An arginine stands out on this target: it sits on a β-strand, its positive charge set among mostly greasy neighbours. The target is a DUF721 domain-containing protein from Gammaproteobacteria, and the binder is a small protein of two helices and a short closing strand.

Target sequence: MRNNSGLTPINYCFDSKDNNLPRILKHAAYLRELDRKFQSKLPLALRGLCSIANIRENLLVVICYSQLEASKVRMHSRVILQIIQQDFKITAKKLKIIIESS
Starting binder: MSIAQINLQRLLEIAARIARMLKFGTGTRAELERNKAELPMYAAKFENELEYLDRRVDNGEADEVQ

Backbone model:
């Protein structure tokens, strides 16, 4: 039972709510914090190989930065999904991997 | 760092900068207004990237990576 006080002052400084800015900021902050906590729960061998991109109904979407990293993430997808389900109580049964090379 | 992570990080950095300026009264008026003008742009970029990722997932071709 917590207010979103970290982002509430920003709501006050934008009088015209023309682009749903507070909701976007809340979502961005949620994903960043979720990814940070997720990385800390991963085994060291998997840490940093992917980043959480989005959570949808029953679906976890992650970004990997190479085919090699994606292959390792795919190989350990069960562990990744178990962590998301057990430690974060998110009902994600499927994992989708998007590869973005720099 | 991917483009998606860069845009998300910039969005949150700008928001945090504005919040600090408002809470502690630091920075100049011009600095505050510049950051306020930039914030919606990066918010739109973040949303566009999420929409792009959703399209790849939904099209099945984004499973490309399989």
């Amino acid at each position: 039972m917590r207010n979103n006080s970290g982002l509430t002052p920003i709501n006050y400084c934008f009088d015209s709510k023309d682009n749903n800015l507070p909701r976007i900021l809340k979502h961005a902050a949620y994903l960043r914090e979720l990814d940070r906590k997720f990385q800390s729960k991963l085994p060291l061998a998997l840490r940093g190989l992917c980043s959480i991109a989005n959570i949808r109904e029953n679906l976890l979407v992650v970004i990997c930065y190479s085919q090699l990293e994606a292959s390792k993430v795919r190989m350990h997808s069960r562990v990744i999904l178990q962590i998301i389900q057990q430690d974060f109580k998110i009902t994600a049964k499927k994992l989708k991997i998007i590869i973005e090379s720099s | 760092m991917s483009i998606a992570q860069i845009n998300l990080q910039r969005l949150l950095e700008i928001a945090a900068r504005i919040a600090r300026m408002l809470k502690f009264g630091t920075g100049t008026r011009a600095e505050l207004e510049r950051n306020k003008a930039e914030l919606p742009m990066y918010a739109a970029k973040f949303e566009n990237e999420l929409e792009y990722l959703d399209r790849r997932v939904d099209n099945g071709e984004a499973d490309e990576v399989q």

That arginine is the target's Arg56, and in the starting model the binder's Asp54 and Asp58 both form salt bridges with it. Around it, the binder's two helices cover two kinds of surface. One is a helical groove lined by the target's Phe14, Leu21, Ile24, Leu25, Ala28 and Leu31. The other is a strand face that includes Val61, Ile63 and Ile98 and ends at Glu100.

The structures are models, and whether each change strengthens, weakens or preserves binding was judged by computation, not by experiment. Each mutant is compared with the baseline, the best design so far. A mutant predicted to bind better becomes the new baseline; otherwise the baseline stays.

### Leu11 to Phe with Leu12 to Ile

Assessed for binding to the target, the mutant carrying Leu11 to Phe and Leu12 to Ile is predicted to bind far less strongly than the baseline. Both residues sit mid-way along the binder's first helix. Leu11 rests on the target's Leu25, and Phe11 spreads further, onto Ile24 and Ala28. Ile12 keeps Leu12's neighbours: Ala28, Ala29 and Arg32. Nearby, the binder's Leu39 loses its contacts with Leu21 and Leu25. A likely reason is that the bulkier Phe11 crowds the groove, though the two substitutions are not separated.

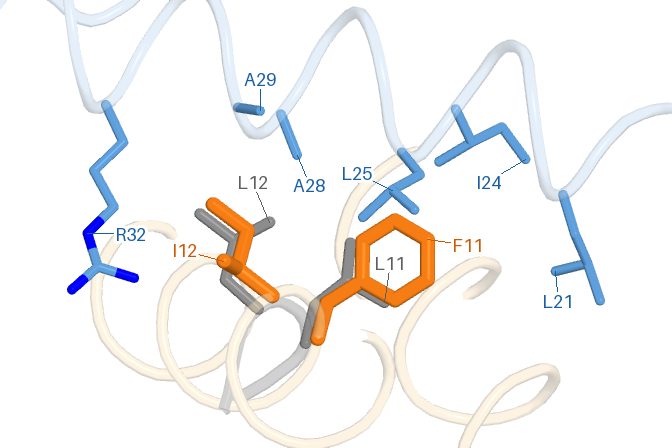
Close-up of Leu11 to Phe and Leu12 to Ile, old side chains gray, new ones orange, and the target's Leu21, Ile24, Leu25, Ala28, Ala29 and Arg32 blue. Dashes in these pictures mark polar contacts in a single prediction; some don't hold up in repeat predictions, and the text doesn't count them.

### Ala4 to Ile with Leu53 to Tyr

Introduced into the baseline, Ala4 to Ile and Leu53 to Tyr are predicted to produce no net change in binding. Ala4, near the start of the first helix, touches nothing lasting on the target; Ile4 makes slight contact with Ile52, Ala53 and Ile63. On the second helix, Tyr53 covers the same Ile63 and Ile98 as Leu53 did. The binder's Gln5, however, loses its hydrogen bonds to the target's Ser51 and Tyr65. The small greasy gain and the lost polar contacts may offset each other.

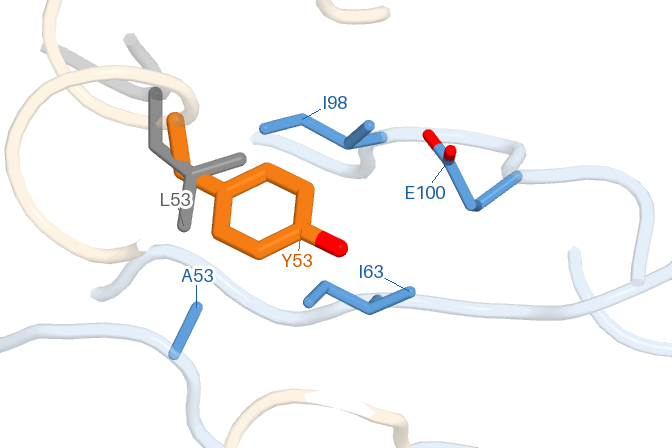
Close-up of Leu53 to Tyr, with the target's Ala53, Ile63, Ile98 and Glu100.

### Ala15 to Tyr with Leu50 to Tyr

Introducing Ala15 to Tyr and Leu50 to Tyr into the binder is predicted to leave its affinity for the target about unchanged. Ala15, on the first helix, lies against Leu25; Tyr15 keeps that contact and adds Ile10. Leu50, on the second helix, rests on the target's Asn54, while Tyr50 shifts to Leu31 and Ala53. The binder's Asp54 also gains a hydrogen bond to Asn54. The contacts look richer, and they don't explain why no gain follows.

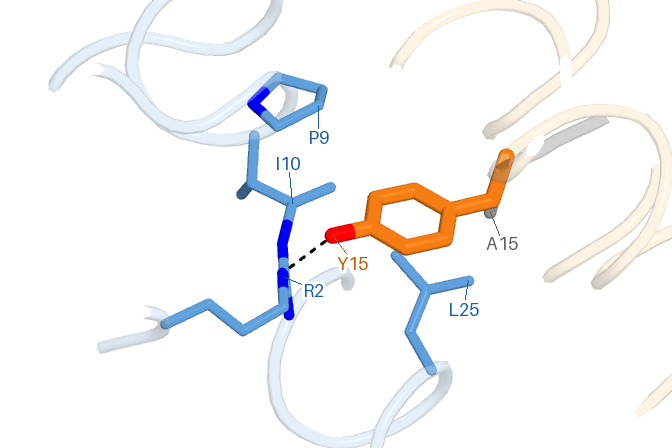
Close-up of Ala15 to Tyr, with the target's Arg2, Pro9, Ile10 and Leu25.

### Leu11 to Val with Leu53 to Ser

In the assessment of binding to the target, the mutant with Leu11 to Val and Leu53 to Ser is expected to bind far less strongly than the baseline. Val11 is shorter than leucine and only grazes Leu25 and Ala28. Ser53 gives up the firm hold on Ile63 and Ile98 for slight contact with Val61 and Ile98. New contacts appear elsewhere, including a salt bridge from the binder's Glu64 to the target's Lys96, but they don't compensate. Both substitutions remove greasy bulk, which probably costs binding, but how much each contributes is unknown.

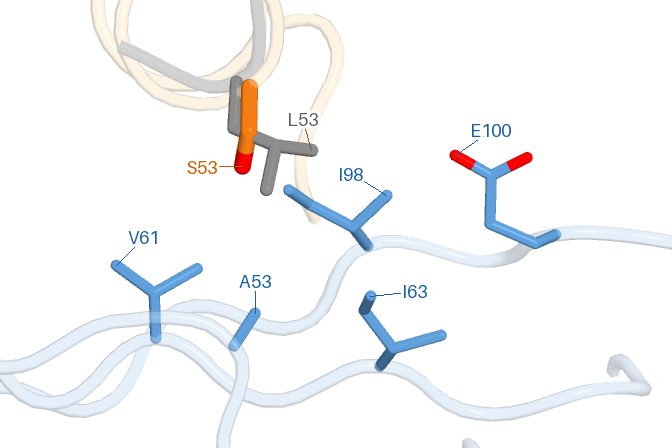
Close-up of Leu53 to Ser, with the target's Ala53, Val61, Ile63, Ile98 and Glu100.

### Leu11 to Met with Arg56 to Tyr

Introduced into the baseline, Leu11 to Met and Arg56 to Tyr are predicted to produce a loss in binding to the target. Met11 still reaches Leu25 and adds Ile24. The binder's own Arg56, late in the second helix, makes slight contact with Ile98, Ile99 and Glu100. Tyr56 settles on Ile98, and its backbone hydrogen-bonds to Lys96, while neighbouring Val57 loses Val61. One possible cost is the positive charge removed from near the target's Glu100, but the pairing leaves the cause open.

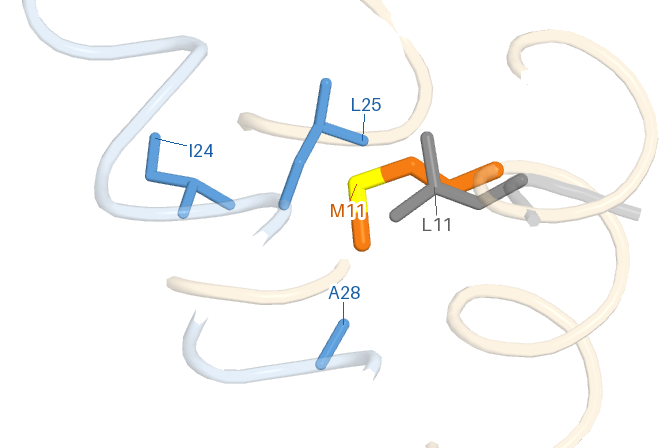
Close-up of Leu11 to Met, with the target's Ile24, Leu25 and Ala28.

### Glu47 to Gln with Val65 to Ile

Introducing Glu47 to Gln and Val65 to Ile into the binder is predicted to leave its affinity for the target about the same. Gln47, on the second helix, lies against Ile24 just as Glu47 does. Val65, on the closing strand, has slight contact with Arg74 and Ile97; the larger Ile65 lies more firmly on Ile98 and Ile99. The binder's Phe46 also picks up His27. Glutamine is close to glutamate in size, which may be why its contact survives the loss of charge.

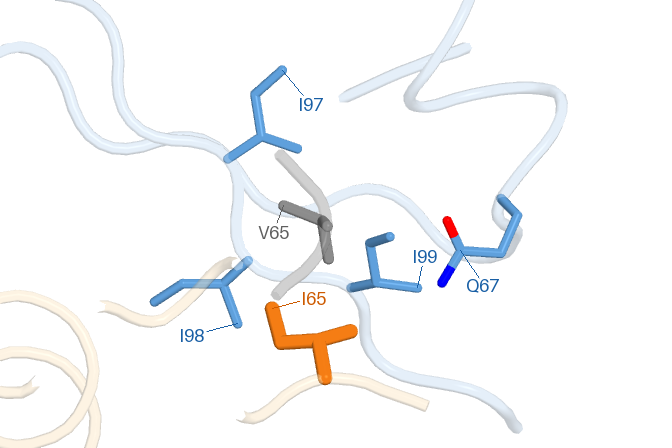
Close-up of Val65 to Ile, the old binder laid onto the new pose, with the target's Gln67, Ile97, Ile98 and Ile99.

### Ala43 to Ser with Glu47 to Asp

When binding to the target is assessed, the mutant with Ala43 to Ser and Glu47 to Asp is predicted to bind less strongly than the baseline. Ala43, in the middle of the second helix, sits snugly on Ile24, whereas Ser43 makes only light contact with Leu21 and Ile24. Asp47 keeps Glu47's contact with Ile24, and Phe46 loses its hold on Leu31. A polar hydroxyl is probably a poor match for this greasy patch, though the shorter acid at 47 may contribute too.

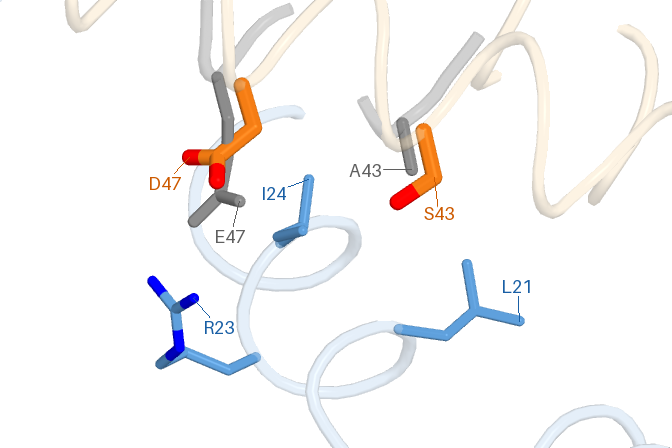
Close-up of Glu47 to Asp and Ala43 to Ser, with the target's Leu21, Arg23 and Ile24.

### Ile3 to Thr with Lys36 to Met

Introduced into the baseline, Ile3 to Thr and Lys36 to Met are predicted to produce no net change in binding to the target. At the start of the first helix, Ile3 and Thr3 alike only skim Glu100. Lys36, early in the second helix, hydrogen-bonds to the backbone of Cys13 and lies along Phe14. Met36 cannot make that hydrogen bond, but it rests on both Cys13 and Phe14. Greasy contact may replace what the polar one provided.

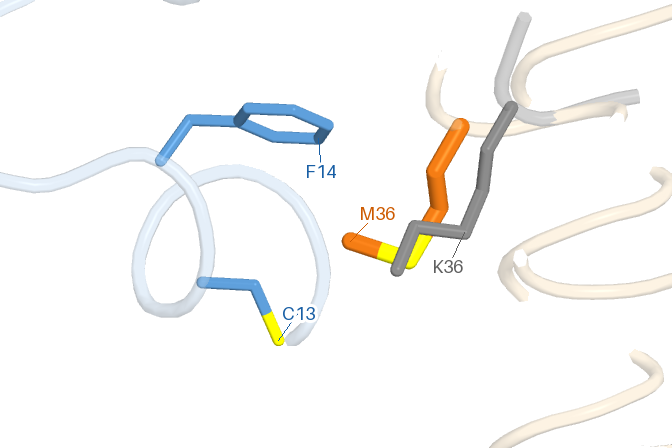
Close-up of Lys36 to Met, with the target's Cys13 and Phe14.

### Leu11 to Arg with Ala19 to Glu

Introducing Leu11 to Arg and Ala19 to Glu into the binder is predicted to decrease its affinity for the target sharply. In the baseline, Leu11 rests on Leu25, and Ala19, further along the first helix, lightly touches Ile10. The mutant's modelled placement is too uncertain for its new contacts to be read. Both substitutions bring charge to greasy surroundings, a plausible reason for the loss, but the pair cannot be untangled here.

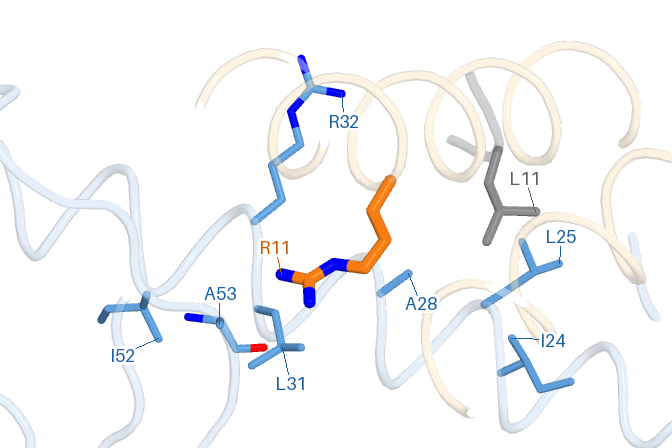
Close-up of Leu11 to Arg, the mutant laid onto the earlier design's pose, with the target's Ile24, Leu25, Ala28, Leu31, Arg32, Ile52 and Ala53.

### Leu22 to Val with Phe46 to Leu

Assessed for binding to the target, the mutant with Leu22 to Val and Phe46 to Leu is predicted to bind less strongly than the baseline. Leu22, at the end of the first helix, lies on Cys13, and the shorter Val22 loses that contact. Phe46, on the second helix, fills the space between Ile24, Ala28 and Leu31; Leu46 only brushes the first two. The binder's Leu8 picks up Leu31, but Ala15 and Leu50 lose their contacts with Leu25 and Asn54. The likely theme is lost greasy volume.

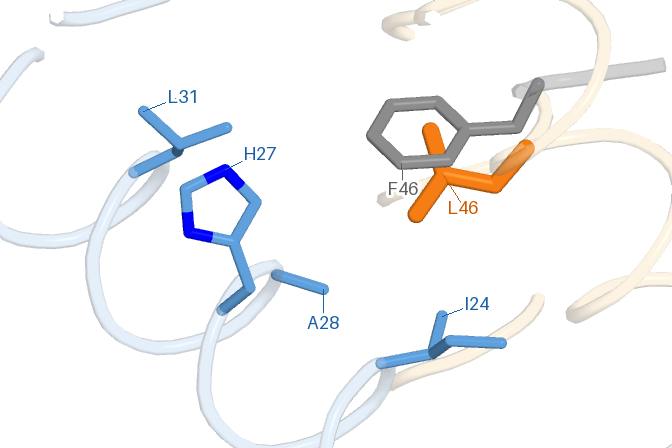
Close-up of Phe46 to Leu, with the target's Ile24, His27, Ala28 and Leu31.

### Pro40 to Ala with Leu50 to Met

Introduced into the baseline, Pro40 to Ala and Leu50 to Met are expected to produce no net change in binding to the target. Pro40, on the second helix, lightly touches Leu21, and Ala40 gives that up. Met50 keeps Leu50's place on Asn54 and extends to Leu31, while Phe46 loses Leu31. In effect, one greasy side chain takes over a neighbour's contact, which may be why the prediction hardly moves.

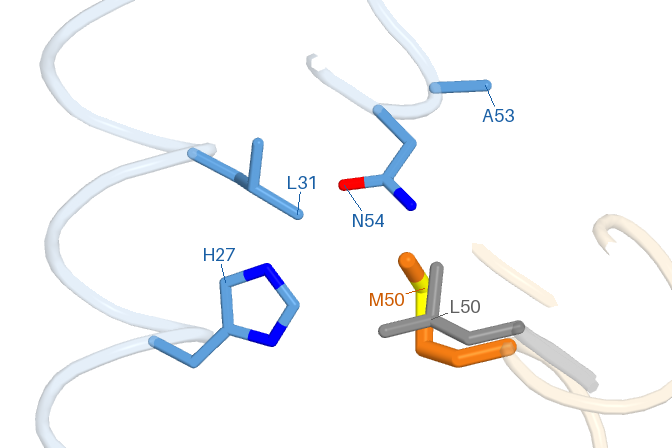
Close-up of Leu50 to Met, with the target's His27, Leu31, Ala53 and Asn54.

### Leu11 to Arg with Glu47 to Pro

Introducing Leu11 to Arg and Glu47 to Pro into the binder is predicted to decrease its affinity for the target by a wide margin. Leu11's contact with Leu25 and Glu47's with Ile24 are the ones at stake, but the mutant's pose is again too unsure to show what replaces them. Arginine puts a charge where a greasy side chain sat, and proline tends to disrupt the middle of a helix. Either could account for the drop.

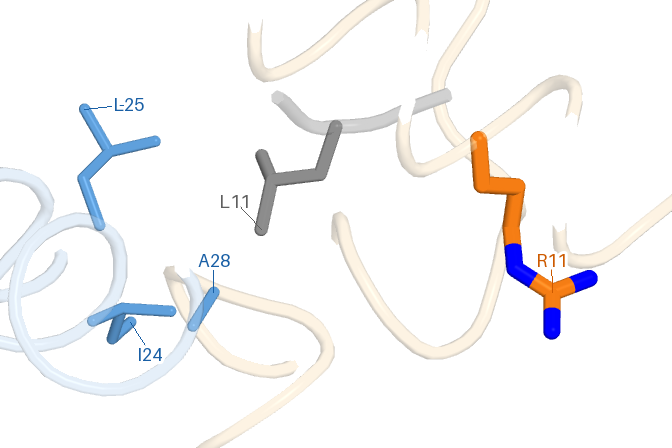
Close-up of Leu11 to Arg, the mutant laid onto the earlier design's pose, with the target's Ile24, Leu25 and Ala28.

### Leu12 to Asp with Leu50 to Gln

In the assessment of binding to the target, the mutant with Leu12 to Asp and Leu50 to Gln is predicted to bind less strongly than the baseline. Asp12 forms a salt bridge with Arg32 but abandons Ala28 and Ala29. Gln50 swaps its contact with Asn54 for a hydrogen bond to the backbone of Ala53. The binder's Asp54 gains a hydrogen bond to Asn54, yet its Glu49 now lies near Glu100, like charge facing like. The new polar contacts probably don't repay the lost greasy ones.

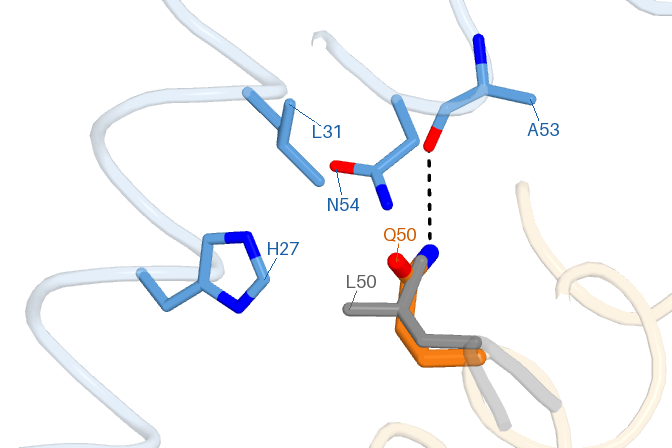
Close-up of Leu50 to Gln, with the target's His27, Leu31, Ala53 and Asn54.

### Leu22 to Tyr with Glu47 to Ser

Introduced into the baseline, Leu22 to Tyr and Glu47 to Ser are predicted to produce no net change in binding to the target. Tyr22 loses Leu22's contact with Cys13, and the small Ser47 merely grazes Ile24. Ala15 also lets go of Leu25, and Phe46 of Leu31. On contacts alone a loss would seem likely, so they don't explain this result. It does suggest that the contact with Cys13 is not essential.

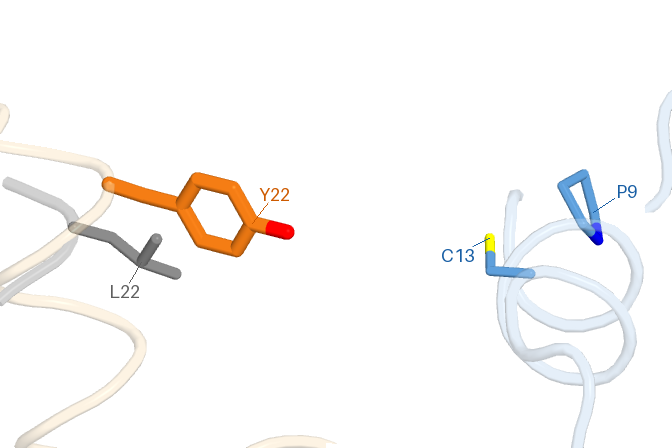
Close-up of Leu22 to Tyr, with the target's Pro9 and Cys13.

### Leu50 to Thr with Asp63 to Leu

Introducing Leu50 to Thr and Asp63 to Leu into the binder is predicted to leave its affinity for the target about unchanged. Thr50 touches Asn54 only lightly, though the binder's Asp54 gains a hydrogen bond to that same residue. On the closing strand, Asp63 has slight contact with Lys96. Leu63 instead lies on Ile97 and pairs with it, backbone to backbone. The gain on the strand may balance the weaker contact at position 50.

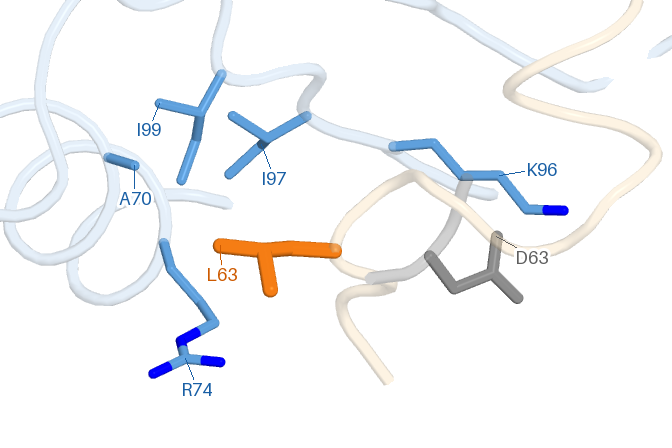
Close-up of Asp63 to Leu, with the target's Ala70, Arg74, Lys96, Ile97 and Ile99.

### Leu12 to Asp with Glu33 to Met

When binding to the target is assessed, the mutant with Leu12 to Asp and Glu33 to Met is predicted to bind far less strongly than the baseline. Position 33, early in the second helix, has no lasting contact with the target before or after, so suspicion falls on Asp12. It again forms a salt bridge with Arg32 and again loses Ala28 and Ala29. The likely lesson is that one charge pair does not pay for leaving a greasy surface uncovered.

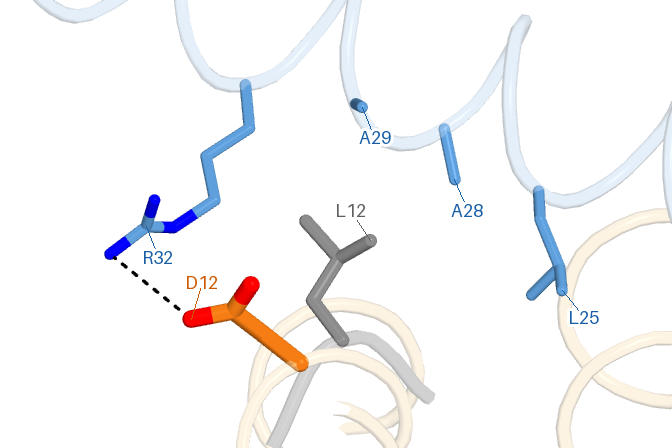
Close-up of Leu12 to Asp, with the target's Leu25, Ala28, Ala29 and Arg32.

### Pro40 to Leu with Ala43 to Met

Introduced into the baseline, Pro40 to Leu and Ala43 to Met are predicted to produce a loss in binding to the target. Leu40 gains Phe14, and Met43 holds Ile24 while adding Leu21. Around them, though, Leu39 loses Leu25, Leu50 loses Asn54, and Glu49 comes close to the like-charged Glu100. The added bulk probably disturbs its neighbours more than it helps, and which substitution is responsible stays unclear.

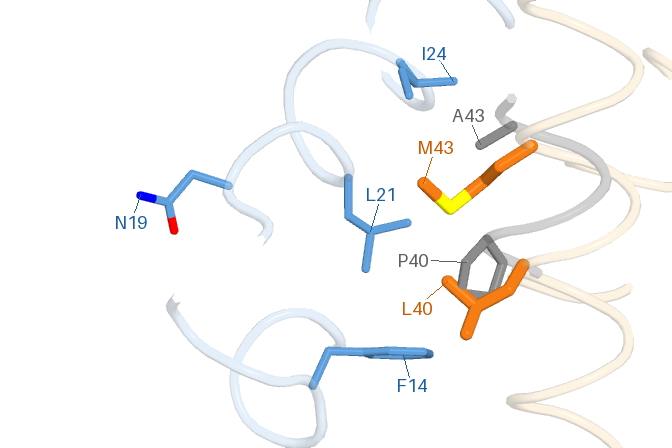
Close-up of Ala43 to Met and Pro40 to Leu, with the target's Phe14, Asn19, Leu21 and Ile24.

### Met1 to Gln with Leu53 to Asn

Introducing Met1 to Gln and Leu53 to Asn into the binder is predicted to increase its affinity for the target, so this mutant becomes the new baseline. Position 1, in the leading loop, has no lasting contact either way. Asn53 stays on Ile98 but gives up Ile63. Elsewhere, Phe46 gains His27, and the binder's Asp54 gains a hydrogen bond to the target's Asn54. These may help, but the local contacts do not clearly explain the gain. Asn53 is the likelier contributor, without being proven.

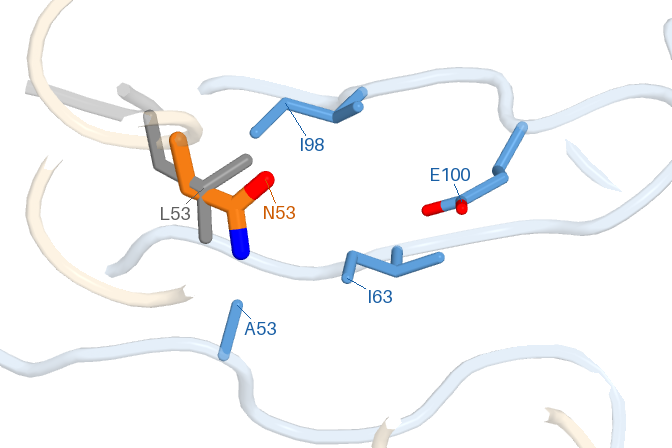
Close-up of Leu53 to Asn, with the target's Ala53, Ile63, Ile98 and Glu100.

### Ala4 to Leu with Glu49 to Arg

Assessed for binding to the target, the mutant adding Ala4 to Leu and Glu49 to Arg to Gln1 and Asn53 is predicted to bind more strongly than the baseline, and it takes over that role. Leu4 lies on Ala53, where Ala4 reached nothing. Arg49, on the second helix, forms a salt bridge with Glu100, a natural match of opposite charges. Near the start of the first helix, Ser2 gains Ile63, and Ile3 settles on Glu100 with a backbone hydrogen bond to it. Gln5 loses Ser51, and Leu39 loses Leu25. Both substitutions make sensible new contacts, so the credit stays shared.

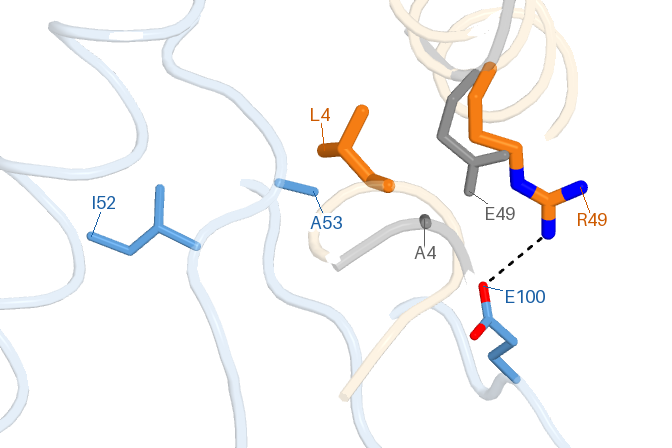
Close-up of Ala4 to Leu and Glu49 to Arg, with the target's Ile52, Ala53 and Glu100.

### The best design and what this target wants

The best design carries Met1 to Gln, Ala4 to Leu, Glu49 to Arg and Leu53 to Asn, and is predicted to bind far more strongly than the starting binder.

Final binder: QSILQINLQRLLEIAARIARMLKFGTGTRAELERNKAELPMYAAKFENRLEYNDRRVDNGEADEVQ

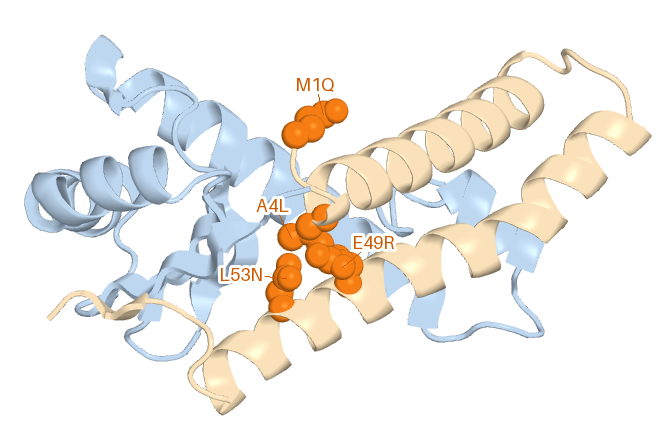
The whole final complex, target pale blue and binder pale orange, with the side chains that differ from the start shown as orange spheres.

The predictions favor a greasy core on the first helix. Leucine at 11, against the target's Leu25, outperforms every alternative tried: phenylalanine, valine, methionine and arginine. Each came with a partner, but the pattern is consistent. Leucine at 12 is also favored, over Ala28, Ala29 and Arg32; aspartate there is predicted to lose binding in both pairings, despite its salt bridge.

On the second helix, small alanine at 43 and broad phenylalanine at 46 look worth keeping beside Ile24, though neither was tested alone. Position 50 is forgiving: tyrosine, methionine and threonine all come out level, and glutamine fell only alongside Asp12. Position 47 accepts glutamine or serine; aspartate and proline appear only in weaker pairs. Position 53 follows no simple rule of greasiness, since tyrosine is neutral, serine sits in a much weaker pair and asparagine in a stronger one.

Charge helps most plausibly at the edges. An arginine at 49 suits the target's Glu100, and acids at 54 and 58 suit its strand arginine, Arg56, although the final model keeps only Asp58 in that salt bridge, with Asp54 bonding to Asn54 instead. Leucine at 4 is a reasonable way to reach Ala53.

What to avoid, on these predictions, is charge in the groove around Leu25 and Ala28, extra bulk where the helices already fit closely, and trading broad greasy cover for a single polar contact.